# Antibody variants against kinesin light chain

The target is kinesin light chain from Adineta, possibly a single domain of it.

Target sequence: MGDYSRALSSYEQALHIQQASLPSNHPDVASSYNNIGSVYRNMGDYSRALSSHEQALHIQQASLPSNHPDVASSYNNIGNVYSDMGDYPNACLFYECALEIGQQVLPSTHSHLQLYKRKVEETQTYYHYTWFS

Starting antibody Fv, numbered sequentially along each chain: VH: DVQLQESGPSLVKPSQTLSLTCSVTGDSVSSGIWSWIRKFPGNRLEYMGFVDYDGISGYNPSLKSRISITRDTSKNQYYLDLNSVTTEDTATYYCANDSLEYWGQGTLVTVSA VL: DIVLTQSPATLSVTPGNSVSLSCRASQSIQQFLHWYQQKSHESPRLLIKYANRLISGIPSRFSGSGSGTDFTLSINSVETEDFGMYFCQQSLEPPVTFGGGTKLEIK

Modelled complex:
């Protein structure tokens, strides 16, 4: 728990400095929000994890092509938070967003494309298990 | 590039078991989740159930224990068995992938004495 | 089960005019609503997923909107190839359910 607090404080200080000196749509600002989101996810603070990752995605959507690999990475990050929450329909939705980008821009054997495919399959399986309940 | 095709009888008598096959090309039955859907006269669609990549099946409660969905990964096929049919089971039967983006052409099955 | 109610049951339109088709869910399904077209003797064709995401290869005259319980499929400047049945489908809670359909026919 202490390691997460120090990591969070460091990333938030970096973000504060970046916001004072960089354009709001700068890639480093989006990267900082993704780092902060990952720390909140590890702490179990899913509300703040989602807010941070969504902010990173918003910044990237304003400055990058819709099929950029970094956009796919942010979708995957959001999917991971929903998966930890047990919200498998939303997890699947965001993993599918990452997969669609990967299918457009990555070779069929690329490790990130295979990861996104597996995440979609895994979250669909958890969703379907409600049929047995 | 995924293609699905239904096959089986077009006429089944009441109280018999309706058995259909879905042949899949362009993807492996062993690596996905595969569905059966039917459309009744009057255009009502009903999702029937699925079989997943571990061979585990799930079914619409409306069909209770009358339904079985299985697969044969060596033939790249999956199957629908619907027991104790009545005329109310007359429908066009479709196989489809999990996201319901790829559908077979459908096969009309009439249940009639 | 989540009930999807489509209206109107039949919609008559002159080619070139625009139309809107309604789908209402019995409880919130967030954005987990999908739209299909089915012409006579064809299998269903996915048009729109997650309320508003147009499927690759579907003409841009098709669009979707809504979230929660109220959803709309819009067709700008209907073409003769657009006539047929339209279904909505929800994927939030099993079992997957479909709406009763709207028949789009020539006026």
């Amino acid at each position: 728990m202490g390691d997460y607090s120090r990591a969070l404080s460091s990333y938030e200080q970096a973000l504060h400095i970046q916001q004072a000196s960089l354009p709001s749509n700068h890639p480093d600002v989006a990267s900082s929000y993704n780092n902060i989101g990952s720390v909140y996810r590890n702490m179990g603070d899913y509300s703040r994890a989602l807010s941070s990752h969504e902010q990173a995605l918003h910044i990237q959507q304003a400055s990058l092509p819709s099929n950029h690999p970094d956009v796919a990475s942010s979708y995957n990050n959001i999917g991971n938070v929903y998966s930890d929450m047990g919200d498998y329909p939303n997890a699947c939705l965001f993993y599918e967003c990452a997969l669609e980008i990967g299918q457009q821009v990555l070779p069929s054997t690329h490790s990130h494309l295979q990861l996104y495919k597996r995440k979609v399959e895994e979250t669909q399986t958890y969703y379907h298990y409600t049929w047995f309940s | 590039d995924v293609q699905l095709q239904e096959s089986g009888p077009s006429l089944v008598k009441p109280s018999q078991t309706l058995s259909l096959t879905c042949s899949v090309t362009g993807d492996s039955v062993s690596s996905g989740i595969w569905s059966w859907i039917r459309k009744f006269p009057g255009n009502r669609l009903e999702y029937m159930g699925f079989v997943d990549y571990d061979g585990i099946s799930g079914y619409n409660p409306s069909l209770k224990s009358r339904i079985s969905i299985t697969r044969d990964t060596s033939k790249n096929q999956y199957y629908l068995d619907l027991n104790s049919v009545t005329t109310e089971d007359t429908a066009t039967y479709y196989c489809a992938n999990d996201s319901l983006e790829y559908w077979g052409q459908g096969t009309l099955v009439t249940v009639s004495a | 089960d989540i009930v999807l109610t489509q209206s109107p049951a039949t919609l008559s339109v002159t080619p070139g005019n625009s139309v809107s088709l309604s789908c209402r869910a019995s409880q919130s399904i967030q954005q987990f609503l999908h739209w299909y077209q089915q012409k006579s003797h064809e299998s269903p064709r996915l048009l729109i997923k997650y309320a508003n995401r147009l499927i690759s290869g579907i003409p841009s005259r098709f669009s979707g909107s809504g979230s929660g319980t109220d959803f709309t499929l819009s067709i700008n400047s209907v073409e003769t190839e657009d006539f047929g049945m339209y279904f909505c489908q929800q994927s939030l809670e099993p079992p997957v359910t479909f709406g009763g359909g709207t028949k789009l026919e020539i006026k």

Every structure and outcome here is a prediction; no binding was measured.

## Light Val96 to Gln

Q: Light Val96, in CDR-L3, only grazes target Tyr127 and Trp131. How does Gln fare?

A: The variant ranks worse than the starting design and has no reliable pose. A polar amide may sit poorly beside these aromatic rings.

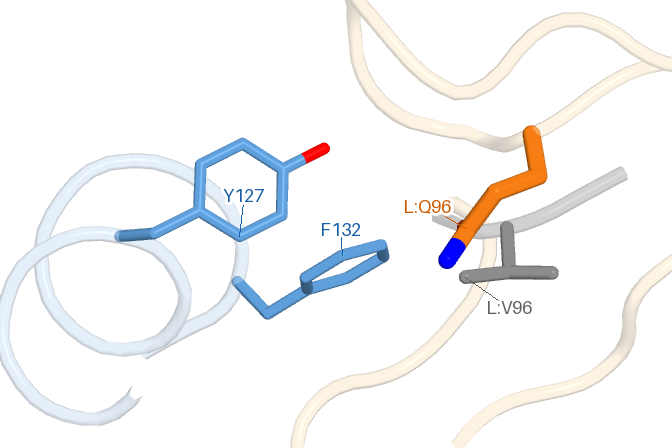
Light Val96 to Gln near target Tyr127 and Phe132, with the old side chain gray, the new one orange and target residues blue. Only one of the repeated predictions is pictured each time, with dashes for its possible hydrogen bonds; the text counts only contacts that most of the models share.

## Light Leu92 to Ile

Q: Light Leu92, in CDR-L3, rests against target Pro89. What does its isomer do?

A: Ile is predicted to impair binding, and the pose becomes uncertain. Branching closer to the backbone may spoil the fit against the proline.

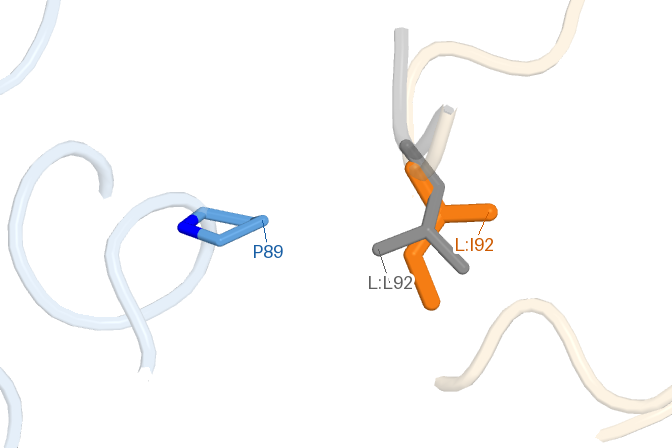
Light Leu92 to Ile beside target Pro89.

## Light Phe32 to Tyr

Q: Light Phe32, in CDR-L1, packs against target Pro89, Asn90 and Leu93. What follows from adding a hydroxyl?

A: The variant ranks far worse and cannot be placed confidently. The site may lack room for a longer side chain.

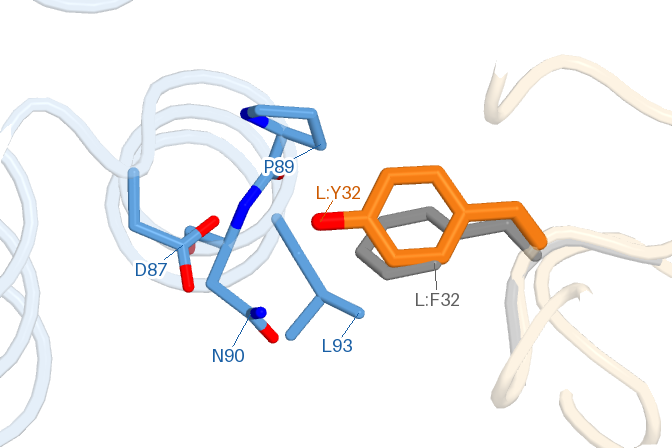
Light Phe32 to Tyr, overlaid on the earlier pose, with target Asp87, Pro89, Asn90 and Leu93.

## Light Tyr50 to Arg and light Pro95 to Ala

Q: Light Tyr50, in CDR-L2, touches target Leu93 and hydrogen-bonds to Glu96. Light Pro95, in CDR-L3, meets target Trp131. What happens when both change?

A: A much weaker binder is expected, with no dependable pose. Each swap removes a ring that lay against the target, so either could be responsible.

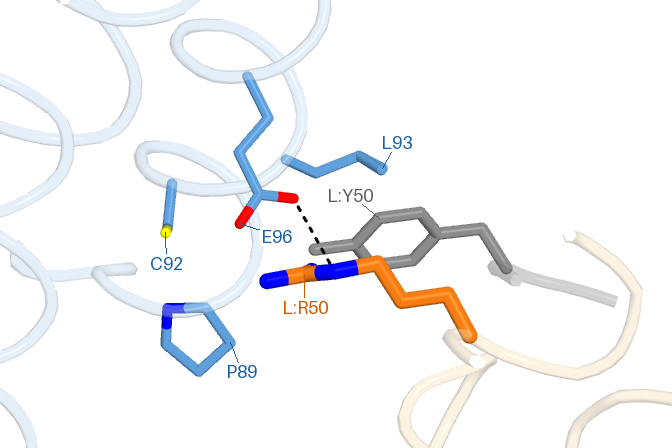
Light Tyr50 to Arg near target Pro89, Cys92, Leu93 and Glu96.

## Light Phe32 to His

Q: How does His compare with light Phe32 against target Pro89, Asn90 and Leu93?

A: It is predicted to improve binding and joins the running best. His keeps all these contacts and adds a hydrogen bond to target Asn90, so a compact, polar ring seems to suit this partly polar patch. Elsewhere, light Lys49 gains a salt bridge to target Glu96, while heavy Tyr53 leaves target Glu121.

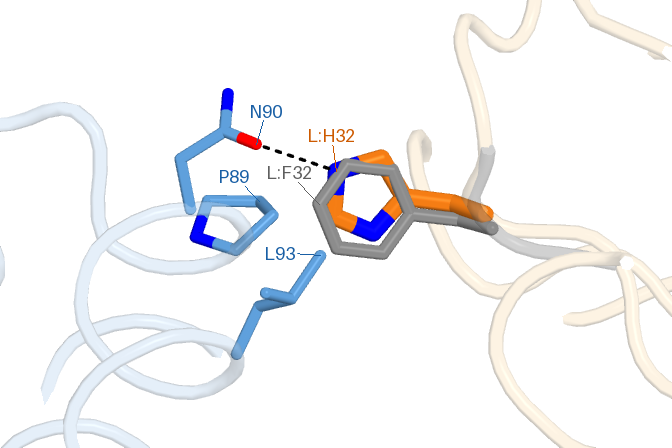
Light Phe32 to His with target Pro89, Asn90 and Leu93.

## Heavy Phe50 to Tyr

Q: Heavy Phe50, in CDR-H2, lies against target His128 and Trp131. What does Tyr do here?

A: This variant ranks worse. Tyr still touches target His128 and hydrogen-bonds to its backbone, but no longer packs against Trp131. That lost aromatic contact may outweigh the new bond.

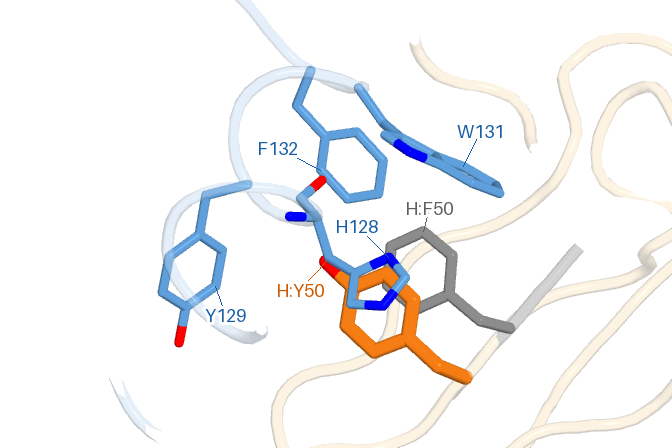
Heavy Phe50 to Tyr among target His128, Tyr129, Trp131 and Phe132.

## Heavy Ser31 to Arg and light Glu93 to Tyr

Q: Heavy Ser31, in CDR-H1, has no consistent target contact, and light Glu93, in CDR-L3, just brushes target Tyr127. Do larger residues matter?

A: The pair is predicted to be tolerated, with little change, and is not kept. Neither new side chain engages the target more than the old one, which probably explains the tie.

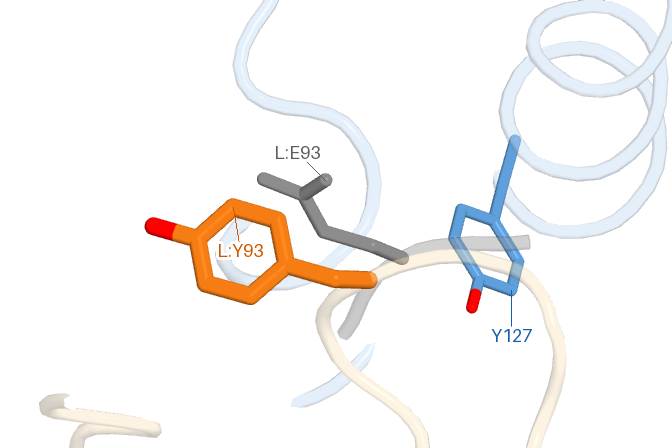
Light Glu93 to Tyr near target Tyr127.

## Light Glu93 to Gln and light Pro94 to Met

Q: In CDR-L3, light Glu93 skims target Tyr127, while light Pro94 packs against target Tyr127 and Trp131. How does this double swap fare?

A: It ranks far better, and both swaps enter the running best. Light Gln93 stays marginal, whereas light Met94 keeps the proline's contacts and adds target His128. Heavy Asp52 gains a hydrogen bond to target Tyr129, and heavy Phe50 reaches target Phe132, though light Lys49 loses its bridge to target Glu96. Flexible Met may nestle well among the rings, but this variant cannot separate the two swaps.

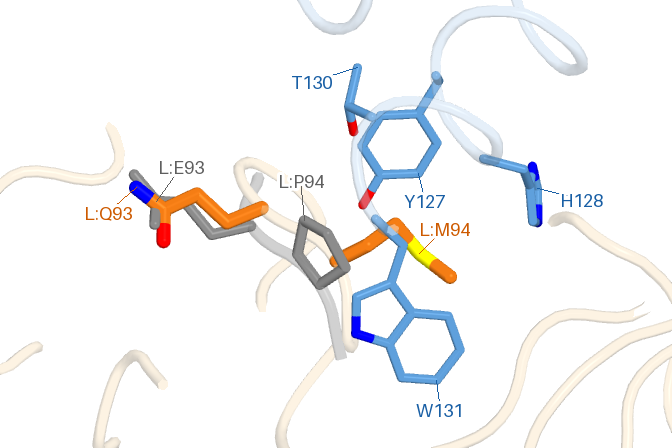
Light Pro94 to Met and Glu93 to Gln with target Tyr127, His128, Thr130 and Trp131.

## Light Tyr50 to Asp

Q: Light Tyr50 covers target Leu93 and hydrogen-bonds to Glu96. What is the effect of Asp?

A: The swap is predicted to be severely damaging, leaving no trustworthy pose. Losing the ring probably costs the packing, and the acid may also repel target Glu96.

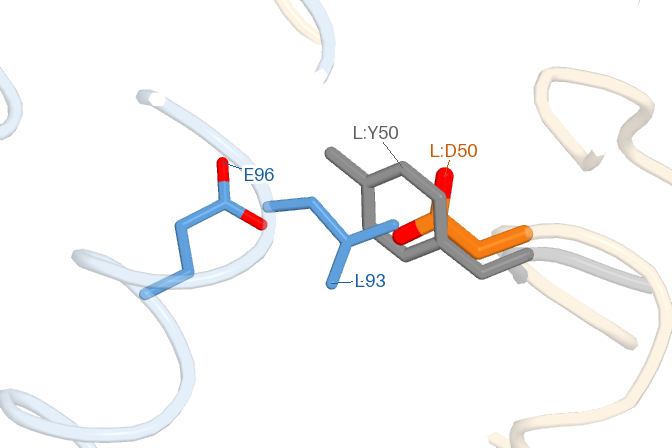
Light Tyr50 to Asp, overlaid on the earlier pose, with target Leu93 and Glu96.

## Heavy Ile33 to Thr and heavy Ile56 to Trp

Q: Heavy Ile33, in CDR-H1, contacts target Gln124, Thr125 and His128. Heavy Ile56, in CDR-H2, contacts target Tyr129 and Phe132. What if one shrinks and the other grows?

A: The variant ranks far worse, and its placement is unresolved. Thr offers less nonpolar surface and Trp may crowd its neighbours; their effects cannot be told apart.

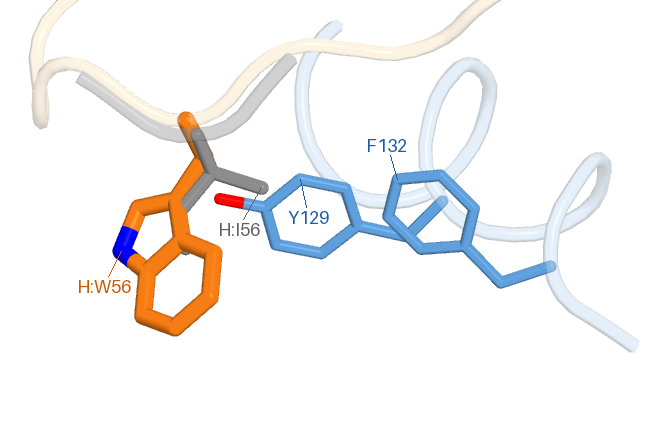
Heavy Ile56 to Trp, overlaid on the earlier pose, with target Tyr129 and Phe132.

## Heavy Ser57 to Arg and light Ser91 to Lys

Q: Heavy Ser57, in CDR-H2, grazes target Phe132, and the backbone of light Ser91, in CDR-L3, hydrogen-bonds to target Tyr127. What do two basic residues bring?

A: Together they are predicted to impair binding greatly. Arg remains peripheral, while Lys keeps the backbone bond and adds packing against target Tyr127. However, heavy Asp52 loses packing with target Tyr129, and heavy Asn60 with target Trp131. The added bulk or charge may shift the interface, through either swap.

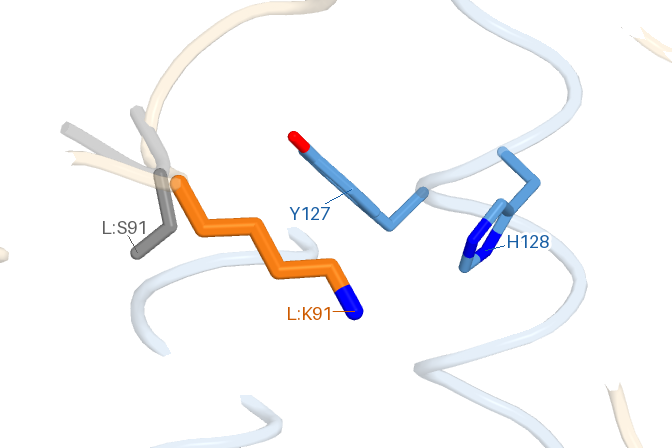
Light Ser91 to Lys beside target Tyr127 and His128.

## Light His32 to Trp

Q: Light His32 fits against target Pro89, Asn90 and Leu93, hydrogen-bonding to Asn90. How does Trp compare?

A: Trp is expected to give a far weaker binder, and no convincing pose emerges. Taken with the Tyr result, this suggests that side chains larger than Phe do not fit.

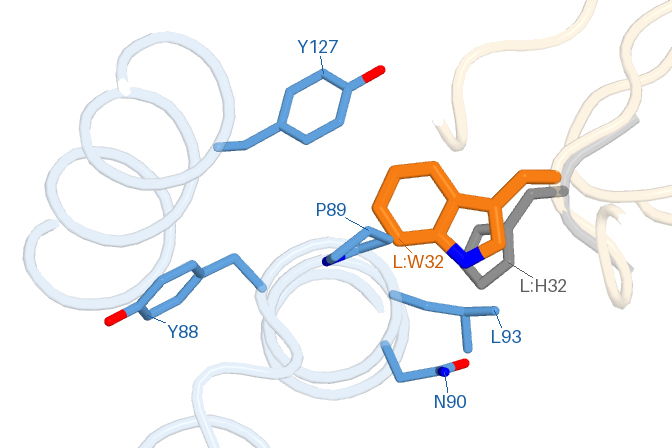
Light His32 to Trp, overlaid on the earlier pose, with target Tyr88, Pro89, Asn90, Leu93 and Tyr127.

## Light Met94 to Leu

Q: Light Met94 packs against target Tyr127, His128 and Trp131. What changes with Leu?

A: The variant ranks far worse. Leu touches the same residues, so its own contacts do not explain the drop. Packing is lost between heavy Asp52 and target Tyr129, and between heavy Asn60 and target Trp131. Unbranched Met may let the heavy chain settle more closely.

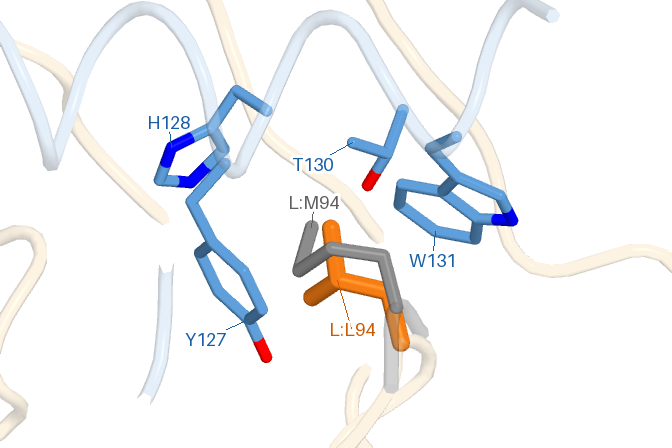
Light Met94 to Leu with target Tyr127, His128, Thr130 and Trp131.

## Heavy Asp98 to Gly

Q: Heavy Asp98, in CDR-H3, initially hydrogen-bonds to target Gln124 and His128, but only brushes them in the running best. What does removing its side chain do?

A: The swap is predicted to be advantageous and is carried forward. Gly hardly touches target His128, but heavy Phe50 gains target Tyr129, light Lys49 regains its bridge to target Glu96, and light Tyr50 packs against that glutamate. Heavy Ile33 loses target Gln124. Removing a poorly paired charge may help the surfaces settle together.

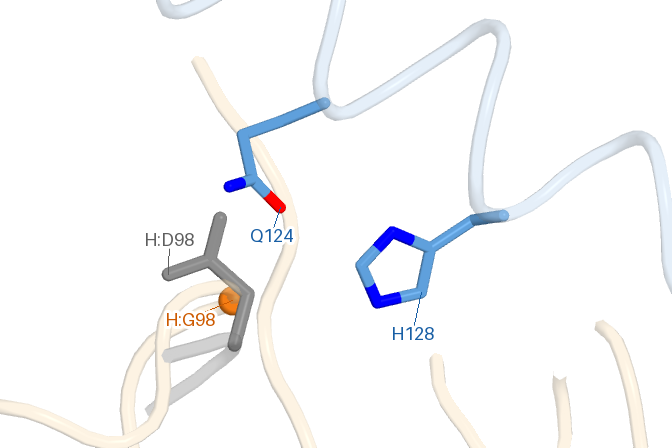
Heavy Asp98 to Gly near target Gln124 and His128.

## Light Gln31 to Ala and light Tyr50 to Leu

Q: Light Gln31, in CDR-L1, touches target Leu93. Light Tyr50 packs against target Leu93 and Glu96, hydrogen-bonding to the latter. How do smaller, nonpolar residues fare?

A: They rank far worse, without a reliable pose. Both swaps could uncover target Leu93, and Leu cannot hydrogen-bond to target Glu96. This fits the other light Tyr50 results, though Ala may contribute.

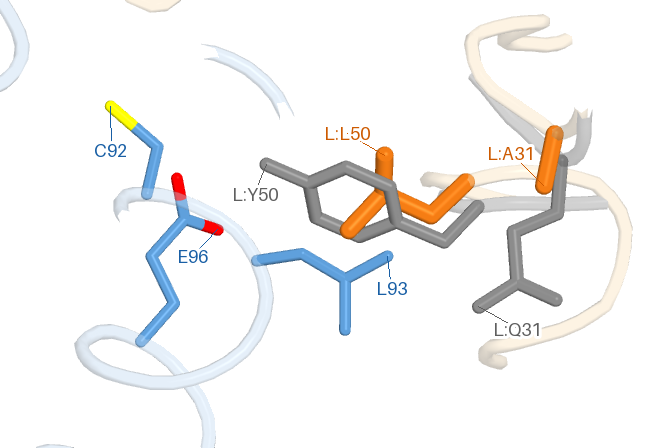
Light Tyr50 to Leu and Gln31 to Ala, overlaid on the earlier pose, with target Cys92, Leu93 and Glu96.

## Heavy Ser31 to Lys

Q: Heavy Ser31 now lies at the fringe of target Glu121. What does a positive charge do?

A: The variant ranks about level, so the running best stands. Lys only grazes the glutamate and forms no salt bridge, suggesting that this position contributes little.

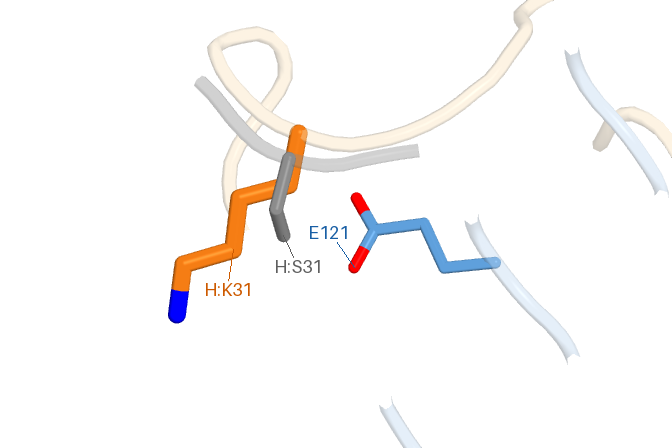
Heavy Ser31 to Lys near target Glu121.

## The final design

The overall best carries light Phe32 to His, light Glu93 to Gln, light Pro94 to Met and heavy Asp98 to Gly. It ranks far better than the start, and its interface is confidently predicted.

Final sequence: VH: DVQLQESGPSLVKPSQTLSLTCSVTGDSVSSGIWSWIRKFPGNRLEYMGFVDYDGISGYNPSLKSRISITRDTSKNQYYLDLNSVTTEDTATYYCANGSLEYWGQGTLVTVSA VL: DIVLTQSPATLSVTPGNSVSLSCRASQSIQQHLHWYQQKSHESPRLLIKYANRLISGIPSRFSGSGSGTDFTLSINSVETEDFGMYFCQQSLQMPVTFGGGTKLEIK

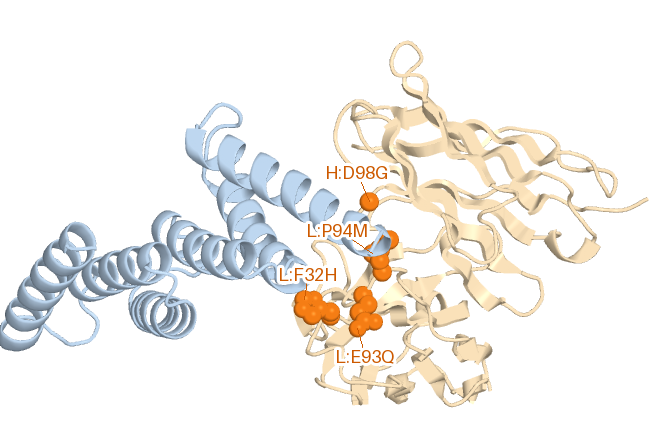
The final complex, with the target pale blue, the binder pale orange and changed side chains as orange spheres.

## What this target wants

Two helical patches carry the modelled interface. At target Pro89, Asn90 and Leu93, the predictions favor a compact, hydrogen-bonding His at light 32, with Leu at light 92. They also favor keeping light Tyr50, which both packs and hydrogen-bonds to target Glu96. Light Lys49 pairs with target Glu96 and Glu100, though it was never varied.

At the ring-rich stretch of target Tyr127, His128, Tyr129, Trp131 and Phe132, the predictions favor flexible Met at light 94, Phe at heavy 50, nonpolar Val at light 96 and Gly over Asp at heavy 98. Heavy Ile33, heavy Ile56, light Ser91 and light Pro95 seem worth keeping, though each was changed only in a pair. Heavy 31 appears tolerant.

The predictions disfavor rings larger than Phe at light 32, an acid at light 50, and even similar-looking replacements where shape seems to matter: Ile at light 92, Leu at light 94 and Tyr at heavy 50.